Q: The target is a DUF1580 domain-containing protein from a Planctomycetaceae bacterium.

Target sequence: MSIANAETKDLIPLNQAIRTEIPGEPSASTTWRWITRGLAPADDSEPRIRLAVVFVGRQCFTTRSAIREFMERATQARLARMARTQQRSTDVTDAELTAAGLRKPR

Starting minibinder: MREYIEEVRRIVNEHPYFEDMKREFARYIERVQGRLSEADVELLFQHFMQFSDEAGEEAARRAQ

This is the structural model for those sequences.
């Protein structure tokens, strides 16, 4: 959250930073989503995960540290959501067995 | 397609601040995306990002 404290020398134009600091070369529309809507959080009660940027005139800047923090948070949130989905799939399987009379309710 | 790209250029040039042009670009995309392929919409995003950088760099050069 501290991109507002970044010194001018740490600011990189967003398009440049995306090309040089992020593997996989995300598309322009993906980059747009990262700075606007953001990505799903670990828990829907938390704020969405956005790439921190600073607007200076007509340009948008970020920092290497903002990118690393964004990627780390996005990865952790994705892993948490995947684990929850896997758990729900297991619960549905138990419910299916109970409904078929093959397992005690609860 | 030229007409759509020129409108993106106009949006960037009419707004001296990224926050304002971002808002207007989002509204424009919402209006036109249903008439364009996904690839063409992606081109509009590419041009938006490029035009904003170019305009900002030009403004910085004039201030020197």
């Amino acid at each position: 959250m501290s991109i507002a404290n970044a010194e001018t020398k740490d600011l990189i134009p967003l398009n440049q930073a995306i090309r040089t600091e992020i593997p996989g070369e995300p598309s322009a529309s993906t980059t747009w989503r990262w700075i606007t809507r953001g990505l799903a959080p670990a828990d829907d009660s938390e704020p969405r995960i956005r790439l921190a940027v600073v607007f200076v005139g007509r340009q948008c800047f970020t920092t290497r540290s903002a990118i690393r923090e964004f990627m780390e948070r996005a990865t952790q949130a994705r892993l948490a959501r995947m684990a929850r989905t896997q758990q729900r799939s297991t619960d549905v399987t138990d419910a299916e067995l109970t409904a078929a009379g093959l397992r005690k309710p609860r | 397609m030229r007409e759509y790209i020129e409108e993106v250029r106009r949006i960037v040039n009419e707004h001296p601040y990224f926050e304002d042009m971002k808002r207007e670009f989002a509204r424009y995309i919402e209006r036109v995306q249903g008439r364009l392929s996904e690839a063409d919409v992606e081109l509009l995003f590419q041009h938006f990002m490029q035009f904003s950088d170019e305009a900002g760099e030009e403004a910085a050069r004039r201030a020197q």

A: All structures and binding effects here are computational predictions, not experimental measurements.

Q: With the starting binder as the reference, is p.Asp53Glu predicted to strengthen or weaken binding?

A: Neither; predicted binding stays about the same, so the reference is unchanged. Asp53, in the binder's third helix, hydrogen-bonds to target Asn15. The longer glutamate keeps that bond, rests against Asn15 and reaches target Arg19 for a salt bridge. These additions bring no clear gain, perhaps because exposed charges are already well satisfied by water.

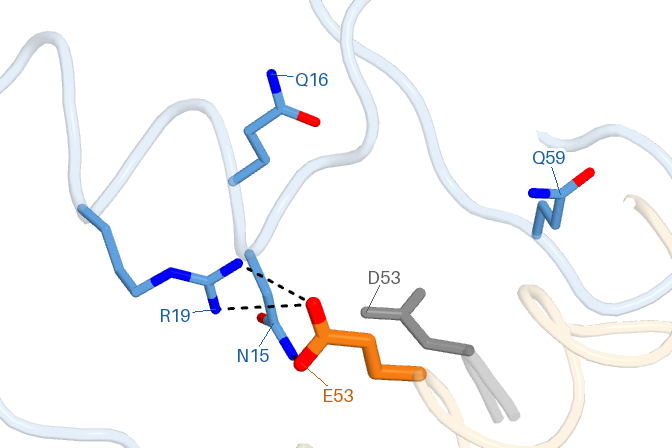
Binder p.Asp53Glu near target Asn15, Gln16, Arg19 and Gln59, with the old side chain gray, the new one orange and target residues blue. In every panel, a dashed line is a polar contact in that particular model; some don't hold up in repeat predictions, and the text doesn't count them.

Q: Does p.Glu42Leu favour binding or disfavour it?

A: It strongly disfavours it in the prediction. Glu42, also in the third helix, hydrogen-bonds to the backbone of target Ala28 and Ser29 and to the serine's side chain. Leucine's side chain cannot make such bonds, and the binder no longer settles reliably on the target, suggesting that this is a polar anchor.

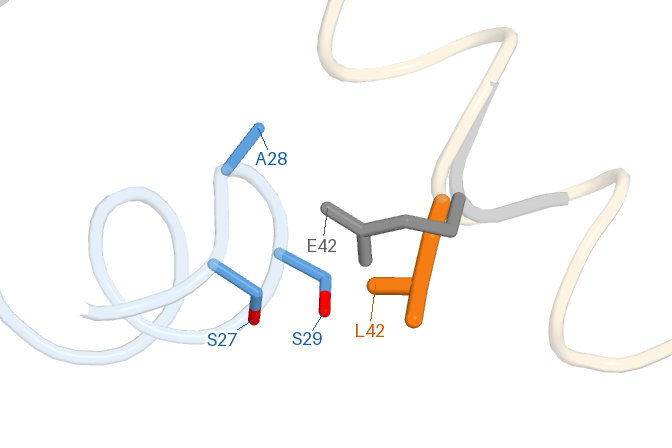
p.Glu42Leu laid onto the reference pose, beside target Ser27, Ala28 and Ser29.

Q: With p.Phe18Tyr and p.Gln46Ala, is the binder expected to bind more tightly than the reference?

A: No, much less tightly, and its placement is uncertain. Phe18, in the binder's second helix, lies against target Phe55, Arg58, Gln59 and Cys60 and shares a backbone hydrogen bond with Gly57. Binder Gln46 rests on target Ala28. Tyrosine adds a hydroxyl and alanine removes most of a side chain, but this pairing cannot separate their effects.

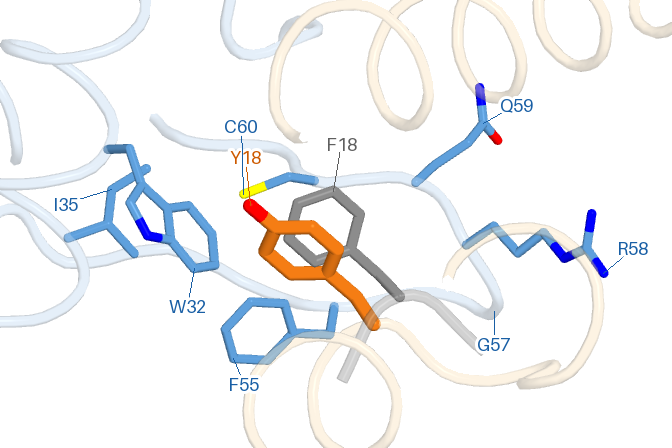
p.Phe18Tyr among target Trp32, Ile35, Phe55 and Gly57 to Cys60.

Q: Are p.Glu19Met, p.Met21Trp and p.Gly56Tyr together predicted to strengthen or weaken binding?

A: To weaken it greatly, leaving no dependable arrangement. Binder Glu19 contacts target Phe55, binder Met21 lies along target Arg58, and binder Gly56 grazes target Arg58 and Gln59. Two large rings could crowd the arginine, though no single mutation can be blamed.

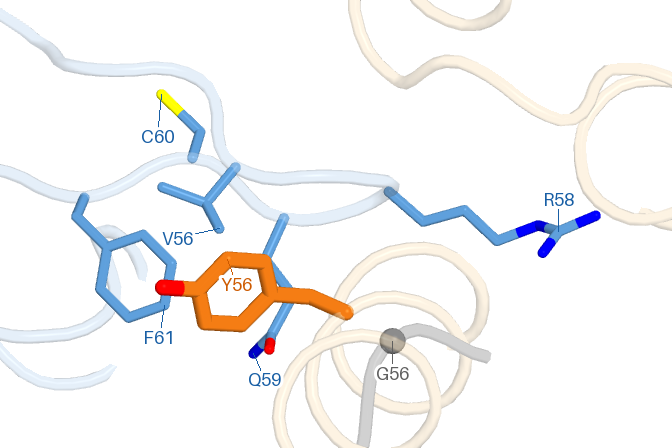
p.Gly56Tyr laid onto the reference pose, near target Val56 and Arg58 to Phe61.

Q: Do p.Glu24Asp, p.Phe45His and p.Asp53Ser favour binding or disfavour it?

A: They heavily disfavour predicted binding, and no clear pose emerges. Binder Glu24 has no lasting target contact, but Phe45 covers target Ala28, Ser29 and Trp32, and Asp53 bonds to target Asn15. Histidine is smaller and more polar than phenylalanine, while serine is short and uncharged, so two contact sites may suffer at once.

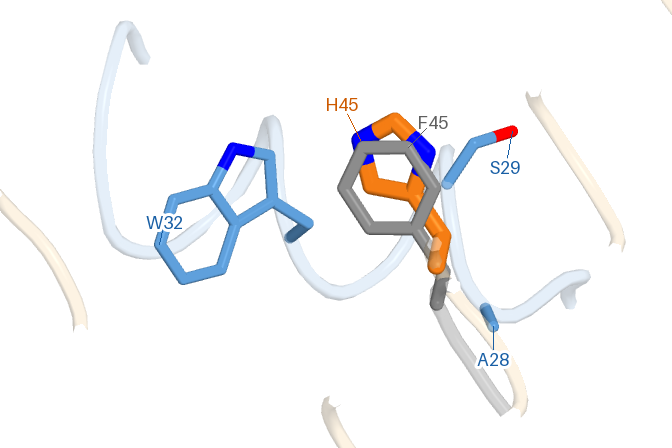
p.Phe45His beside target Ala28, Ser29 and Trp32.

Q: Is p.Phe45Trp alone modelled to bind more tightly than the reference?

A: No, far less tightly. The binder's phenylalanine fits against target Ala28, Ser29 and Trp32, whereas with tryptophan the complex has no convincing geometry. Being aromatic is apparently not enough; the double ring is probably the wrong size or shape here.

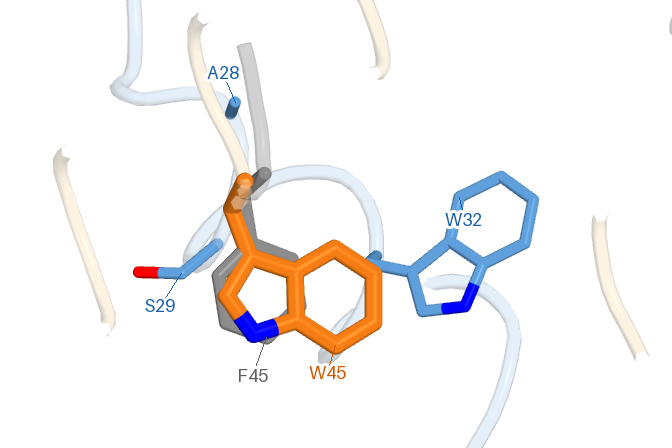
p.Phe45Trp beside target Ala28, Ser29 and Trp32.

Q: Is p.Glu57Tyr predicted to strengthen or weaken binding?

A: To weaken it sharply. Glu57, in the binder's third helix, only brushes target Gln59, yet exchanging its charge for an aromatic ring leaves the binder's position unresolved. So faint a contact does not explain the loss.

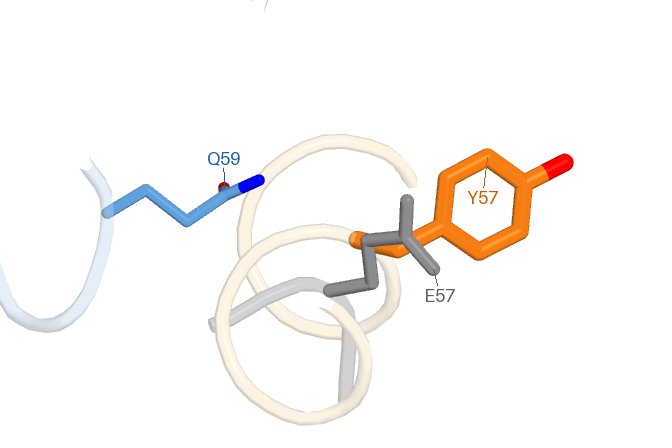
p.Glu57Tyr laid onto the reference pose, near target Gln59.

Q: Do p.Pro16Leu, p.Met21Phe and p.Met49Lys favour binding or disfavour it?

A: The prediction strongly disfavours them and offers no reliable fit. Binder Pro16, in a loop, skims target Gly57 and Arg58, and Met21 lies along that arginine. Binder Met49 touches target Leu14 and makes a backbone hydrogen bond with Asn15. A charged lysine beside leucine may be costly, but the looser loop or the stiff ring at position 21 could also matter.

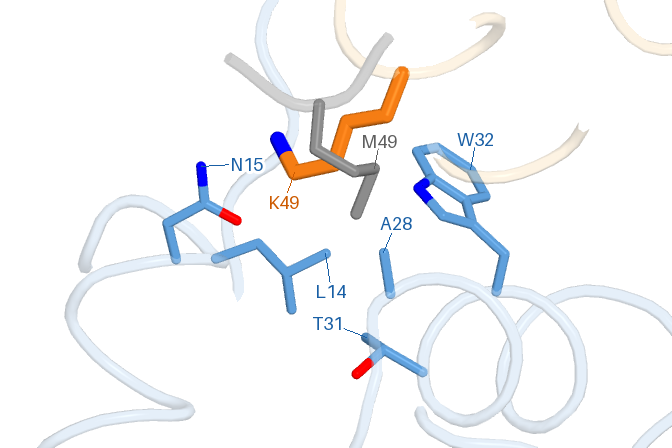
p.Met49Lys among target Leu14, Asn15, Ala28, Thr31 and Trp32.

Q: Do p.Ala26Met, p.Glu42Val and p.Phe45Arg give tighter predicted binding than the reference?

A: No, much looser, with no settled docking. Binder Ala26 is only just in reach of target Trp32. Valine forfeits the hydrogen bonds from Glu42 to target Ala28 and Ser29, while arginine puts a charge where Phe45 meets Trp32. Positions 42 and 45 are each sensitive alone, so either could suffice.

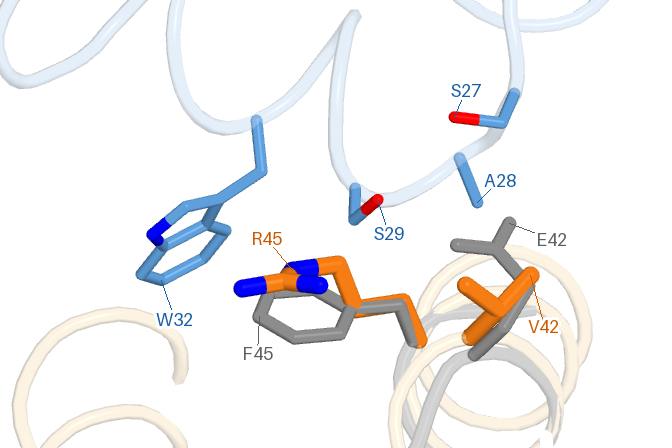
p.Phe45Arg and p.Glu42Val laid onto the reference pose, near target Ser27, Ala28, Ser29 and Trp32.

Q: Is p.Lys22Met predicted to strengthen or weaken binding?

A: To strengthen it, and this variant becomes the reference. Lys22, in the binder's second helix, leans on target Trp32. Methionine keeps that contact and adds target Ile35 and Phe55. It is similarly long and flexible but uncharged, which probably suits this hydrophobic patch.

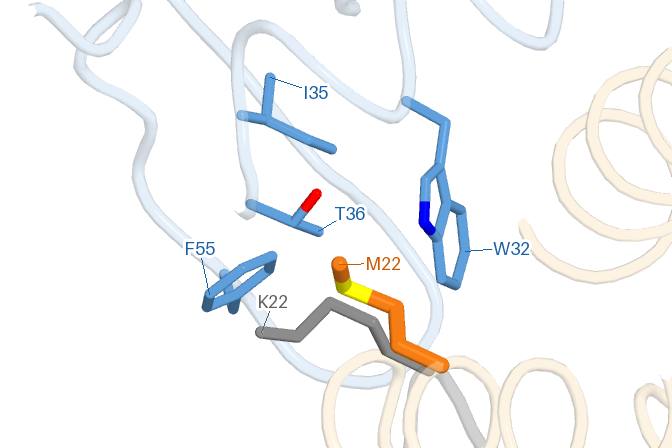
p.Lys22Met beside target Trp32, Ile35, Thr36 and Phe55.

Q: On that new reference, do p.Phe18Asn, p.Phe25Pro and p.Glu42Leu favour binding or disfavour it?

A: They severely disfavour modelled binding, and the pose becomes unreliable. The binder loses one ring from target Phe55 and Arg58 to Cys60, another from Trp32, and its polar anchor on Ala28 and Ser29. Proline in mid-helix may also distort the fold.

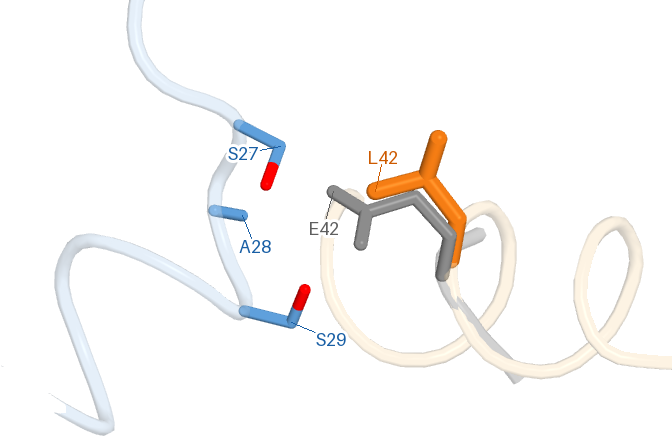
p.Glu42Leu laid onto the reference pose, beside target Ser27, Ala28 and Ser29.

Q: With p.Val12Leu and p.Ser52Asp, is binding expected to be tighter than the reference's?

A: No, far weaker, without a trustworthy placement. Val12, in the binder's first helix, hydrogen-bonds to target Arg58 through its backbone, which leucine could also do. Binder Ser52 scarcely meets that arginine. An aspartate might seem a natural partner for it, and these contacts leave the loss unexplained.

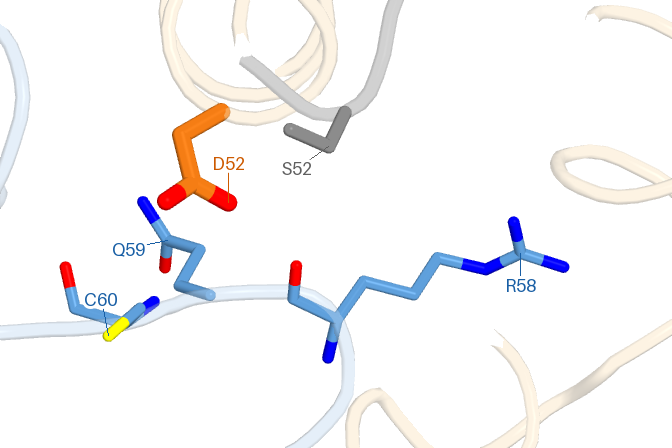
p.Ser52Asp laid onto the reference pose, near target Arg58, Gln59 and Cys60.

Q: Are p.Pro16Gln, p.Ala26Leu and p.Ser52Leu predicted to strengthen or weaken binding?

A: To weaken it greatly; the docking is left in doubt. All three binder residues make only glancing contacts: Pro16 with target Gly57 and Arg58, Ala26 with Trp32, and Ser52 with Arg58. The leucines may need more room than these small residues occupy, but the cause is unclear.

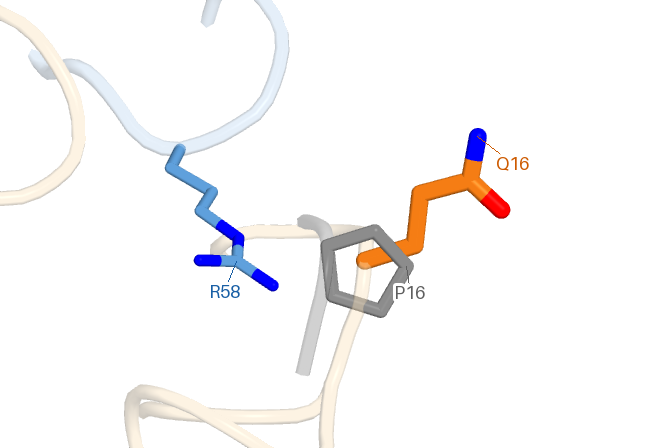
p.Pro16Gln near target Arg58.

Q: Do p.Met22Ile and p.Gly56Gln favour binding or disfavour it?

A: They strongly disfavour it in the model, which finds no firm pose. Shorter, branched isoleucine may fail to span target Trp32, Ile35 and Phe55 as binder Met22 does. Alternatively, glutamine may intrude where binder Gly56 passes target Arg58 and Gln59.

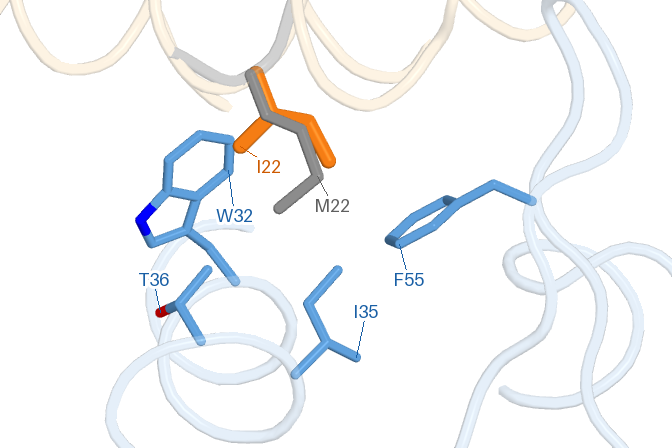
p.Met22Ile laid onto the reference pose, beside target Trp32, Ile35, Thr36 and Phe55.

Q: Do p.Met22Ala and p.Glu42Arg give tighter predicted binding than the reference?

A: No, much weaker, with the binder's position uncertain. Alanine is probably too short to bridge target Trp32, Ile35 and Phe55. Arginine replaces the binder's hydrogen-bond acceptor at target Ala28 and Ser29 with a bulky, positive donor. Both could contribute.

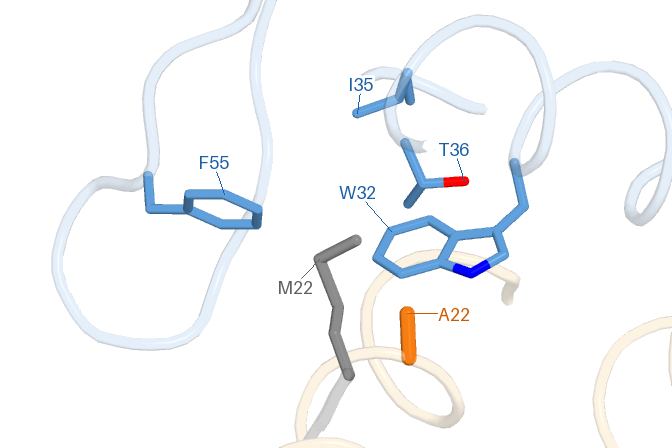
p.Met22Ala beside target Trp32, Ile35, Thr36 and Phe55.

Q: Are p.Asn13Asp, p.Phe18Ile and p.Gly56Asn predicted to strengthen or weaken binding?

A: To weaken it severely, with no well-defined complex. Binder Asn13 bonds to target Arg58 through its backbone, which aspartate could preserve. Isoleucine lacks the flat ring that Phe18 lays against target Phe55 and Arg58 to Cys60, and asparagine adds bulk at binder position 56, near Arg58 and Gln59. Their separate effects are unknown.

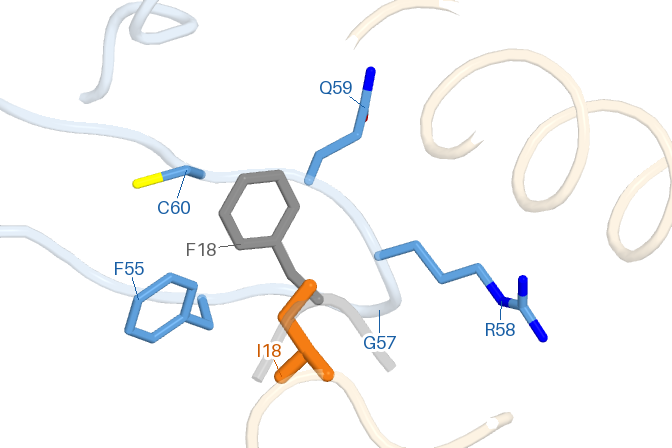
p.Phe18Ile among target Phe55 and Gly57 to Cys60.

Q: Do p.His15Gln and p.Glu19Pro favour binding or disfavour it?

A: They favour it in the prediction, and both pass into the reference. Gln15, in the binder's loop, keeps the histidine's backbone hydrogen bond to target Arg58, and Pro19 rests on target Phe55 as the glutamate does. Unchanged partners do not explain the gain. Proline may steady the start of the second helix and offer Phe55 a less polar surface, but neither mutation is tested alone.

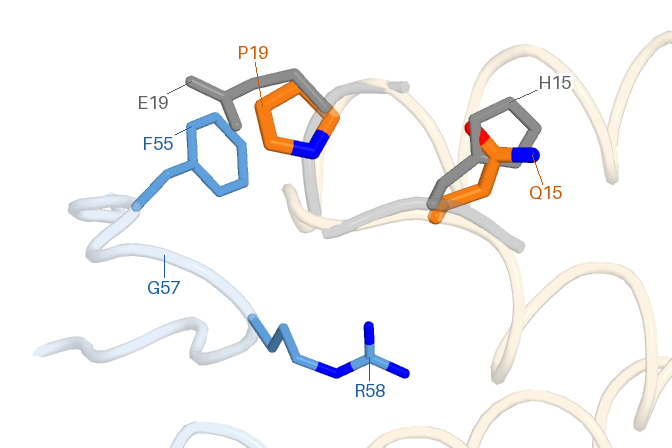
p.Glu19Pro and p.His15Gln near target Phe55, Gly57 and Arg58.

Q: With p.Pro16Glu, p.Phe18Tyr and p.Asp53Glu, is the binder expected to bind more tightly than this reference?

A: Yes, more tightly, and all three are carried forward. Binder Glu16, like the proline, only skims target Gly57 and Arg58. Tyr18 retains the ring contacts and the backbone bond to target Gly57. Binder Asp53 merely touches target Asn15 in the outgoing reference, whereas Glu53 also hydrogen-bonds to it and pairs with target Arg19. Since p.Asp53Glu alone is neutral in the starting binder, the credit stays with the combination. Tyrosine is evidently acceptable here, so its earlier setback may reflect p.Gln46Ala or the different background.

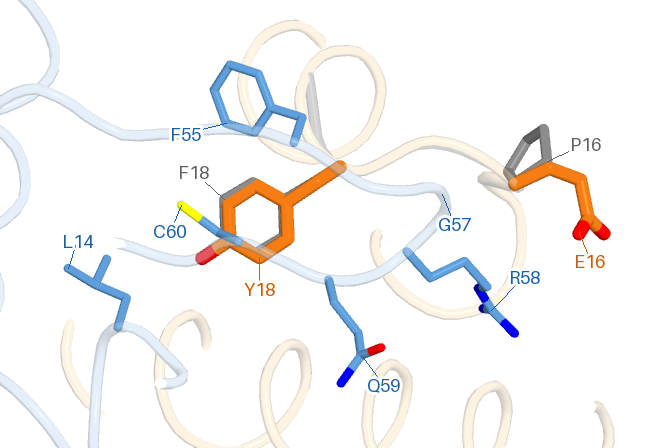
p.Phe18Tyr and p.Pro16Glu near target Leu14, Phe55 and Gly57 to Cys60.

Q: Are p.Tyr18Phe, p.Met22Val and p.Ser52Glu predicted to strengthen or weaken binding?

A: To weaken it greatly, with no credible pose, so the reference stays. Phenylalanine at binder position 18 makes the same contacts as tyrosine in earlier references. That points tentatively to valine falling short of target Trp32, Ile35 and Phe55, or to glutamate fitting poorly where binder Ser52 grazes target Arg58.

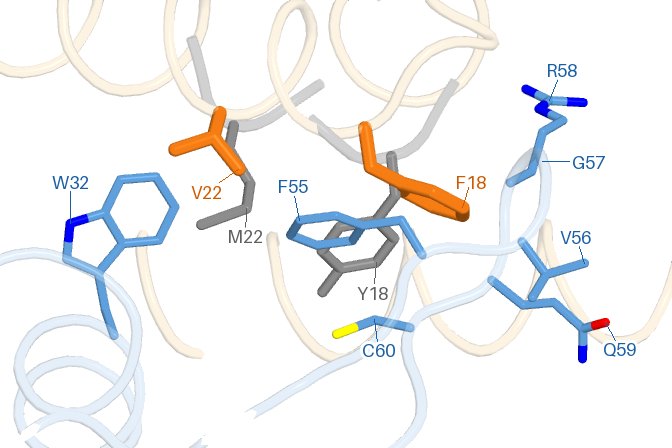
p.Tyr18Phe and p.Met22Val laid onto the reference pose, near target Trp32 and Phe55 to Cys60.

Q: Which design is best overall?

A: The one carrying p.His15Gln, p.Pro16Glu, p.Phe18Tyr, p.Glu19Pro, p.Lys22Met and p.Asp53Glu. It is predicted to bind far better than the starting binder, with a confidently modelled interface.

Its sequence: MREYIEEVRRIVNEQEYYPDMMREFARYIERVQGRLSEADVELLFQHFMQFSEEAGEEAARRAQ

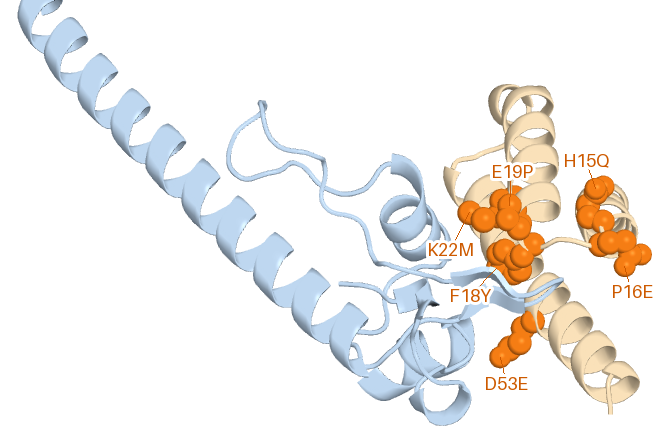
The whole final complex, with the target pale blue, the binder pale orange and side chains that differ from the start as orange spheres.

Q: What does this target want from a binder?

A: The predictions favour hydrophobic cover for target Trp32, supplied by binder Met22, Phe25, Ala26, Phe45 and Phe48. Position 22 does best with long, uncharged methionine, which also reaches target Ile35 and Phe55, and position 45 with phenylalanine. Binder position 18 suits tyrosine or phenylalanine against target Phe55 and Arg58 to Cys60, with Pro19 alongside.

They also favour polar anchors: binder Glu42 at target Ala28 and Ser29, and backbone bonds from binder positions 12, 13 and 15 to target Arg58, which binder Met21 and Ala59 flank. Binder Met49 and Glu53 engage target Asn15, although Glu53's salt bridge to target Arg19 brings no clear predicted gain alone.

The clearest binder changes to avoid are leucine at 42, tryptophan at 45 and tyrosine at 57, each very damaging alone in the predictions. Shorter side chains at 22, non-aromatic ones at 18 and larger ones at 21, 26, 52 or 56 also look unfavourable, though that evidence comes only from combined mutations.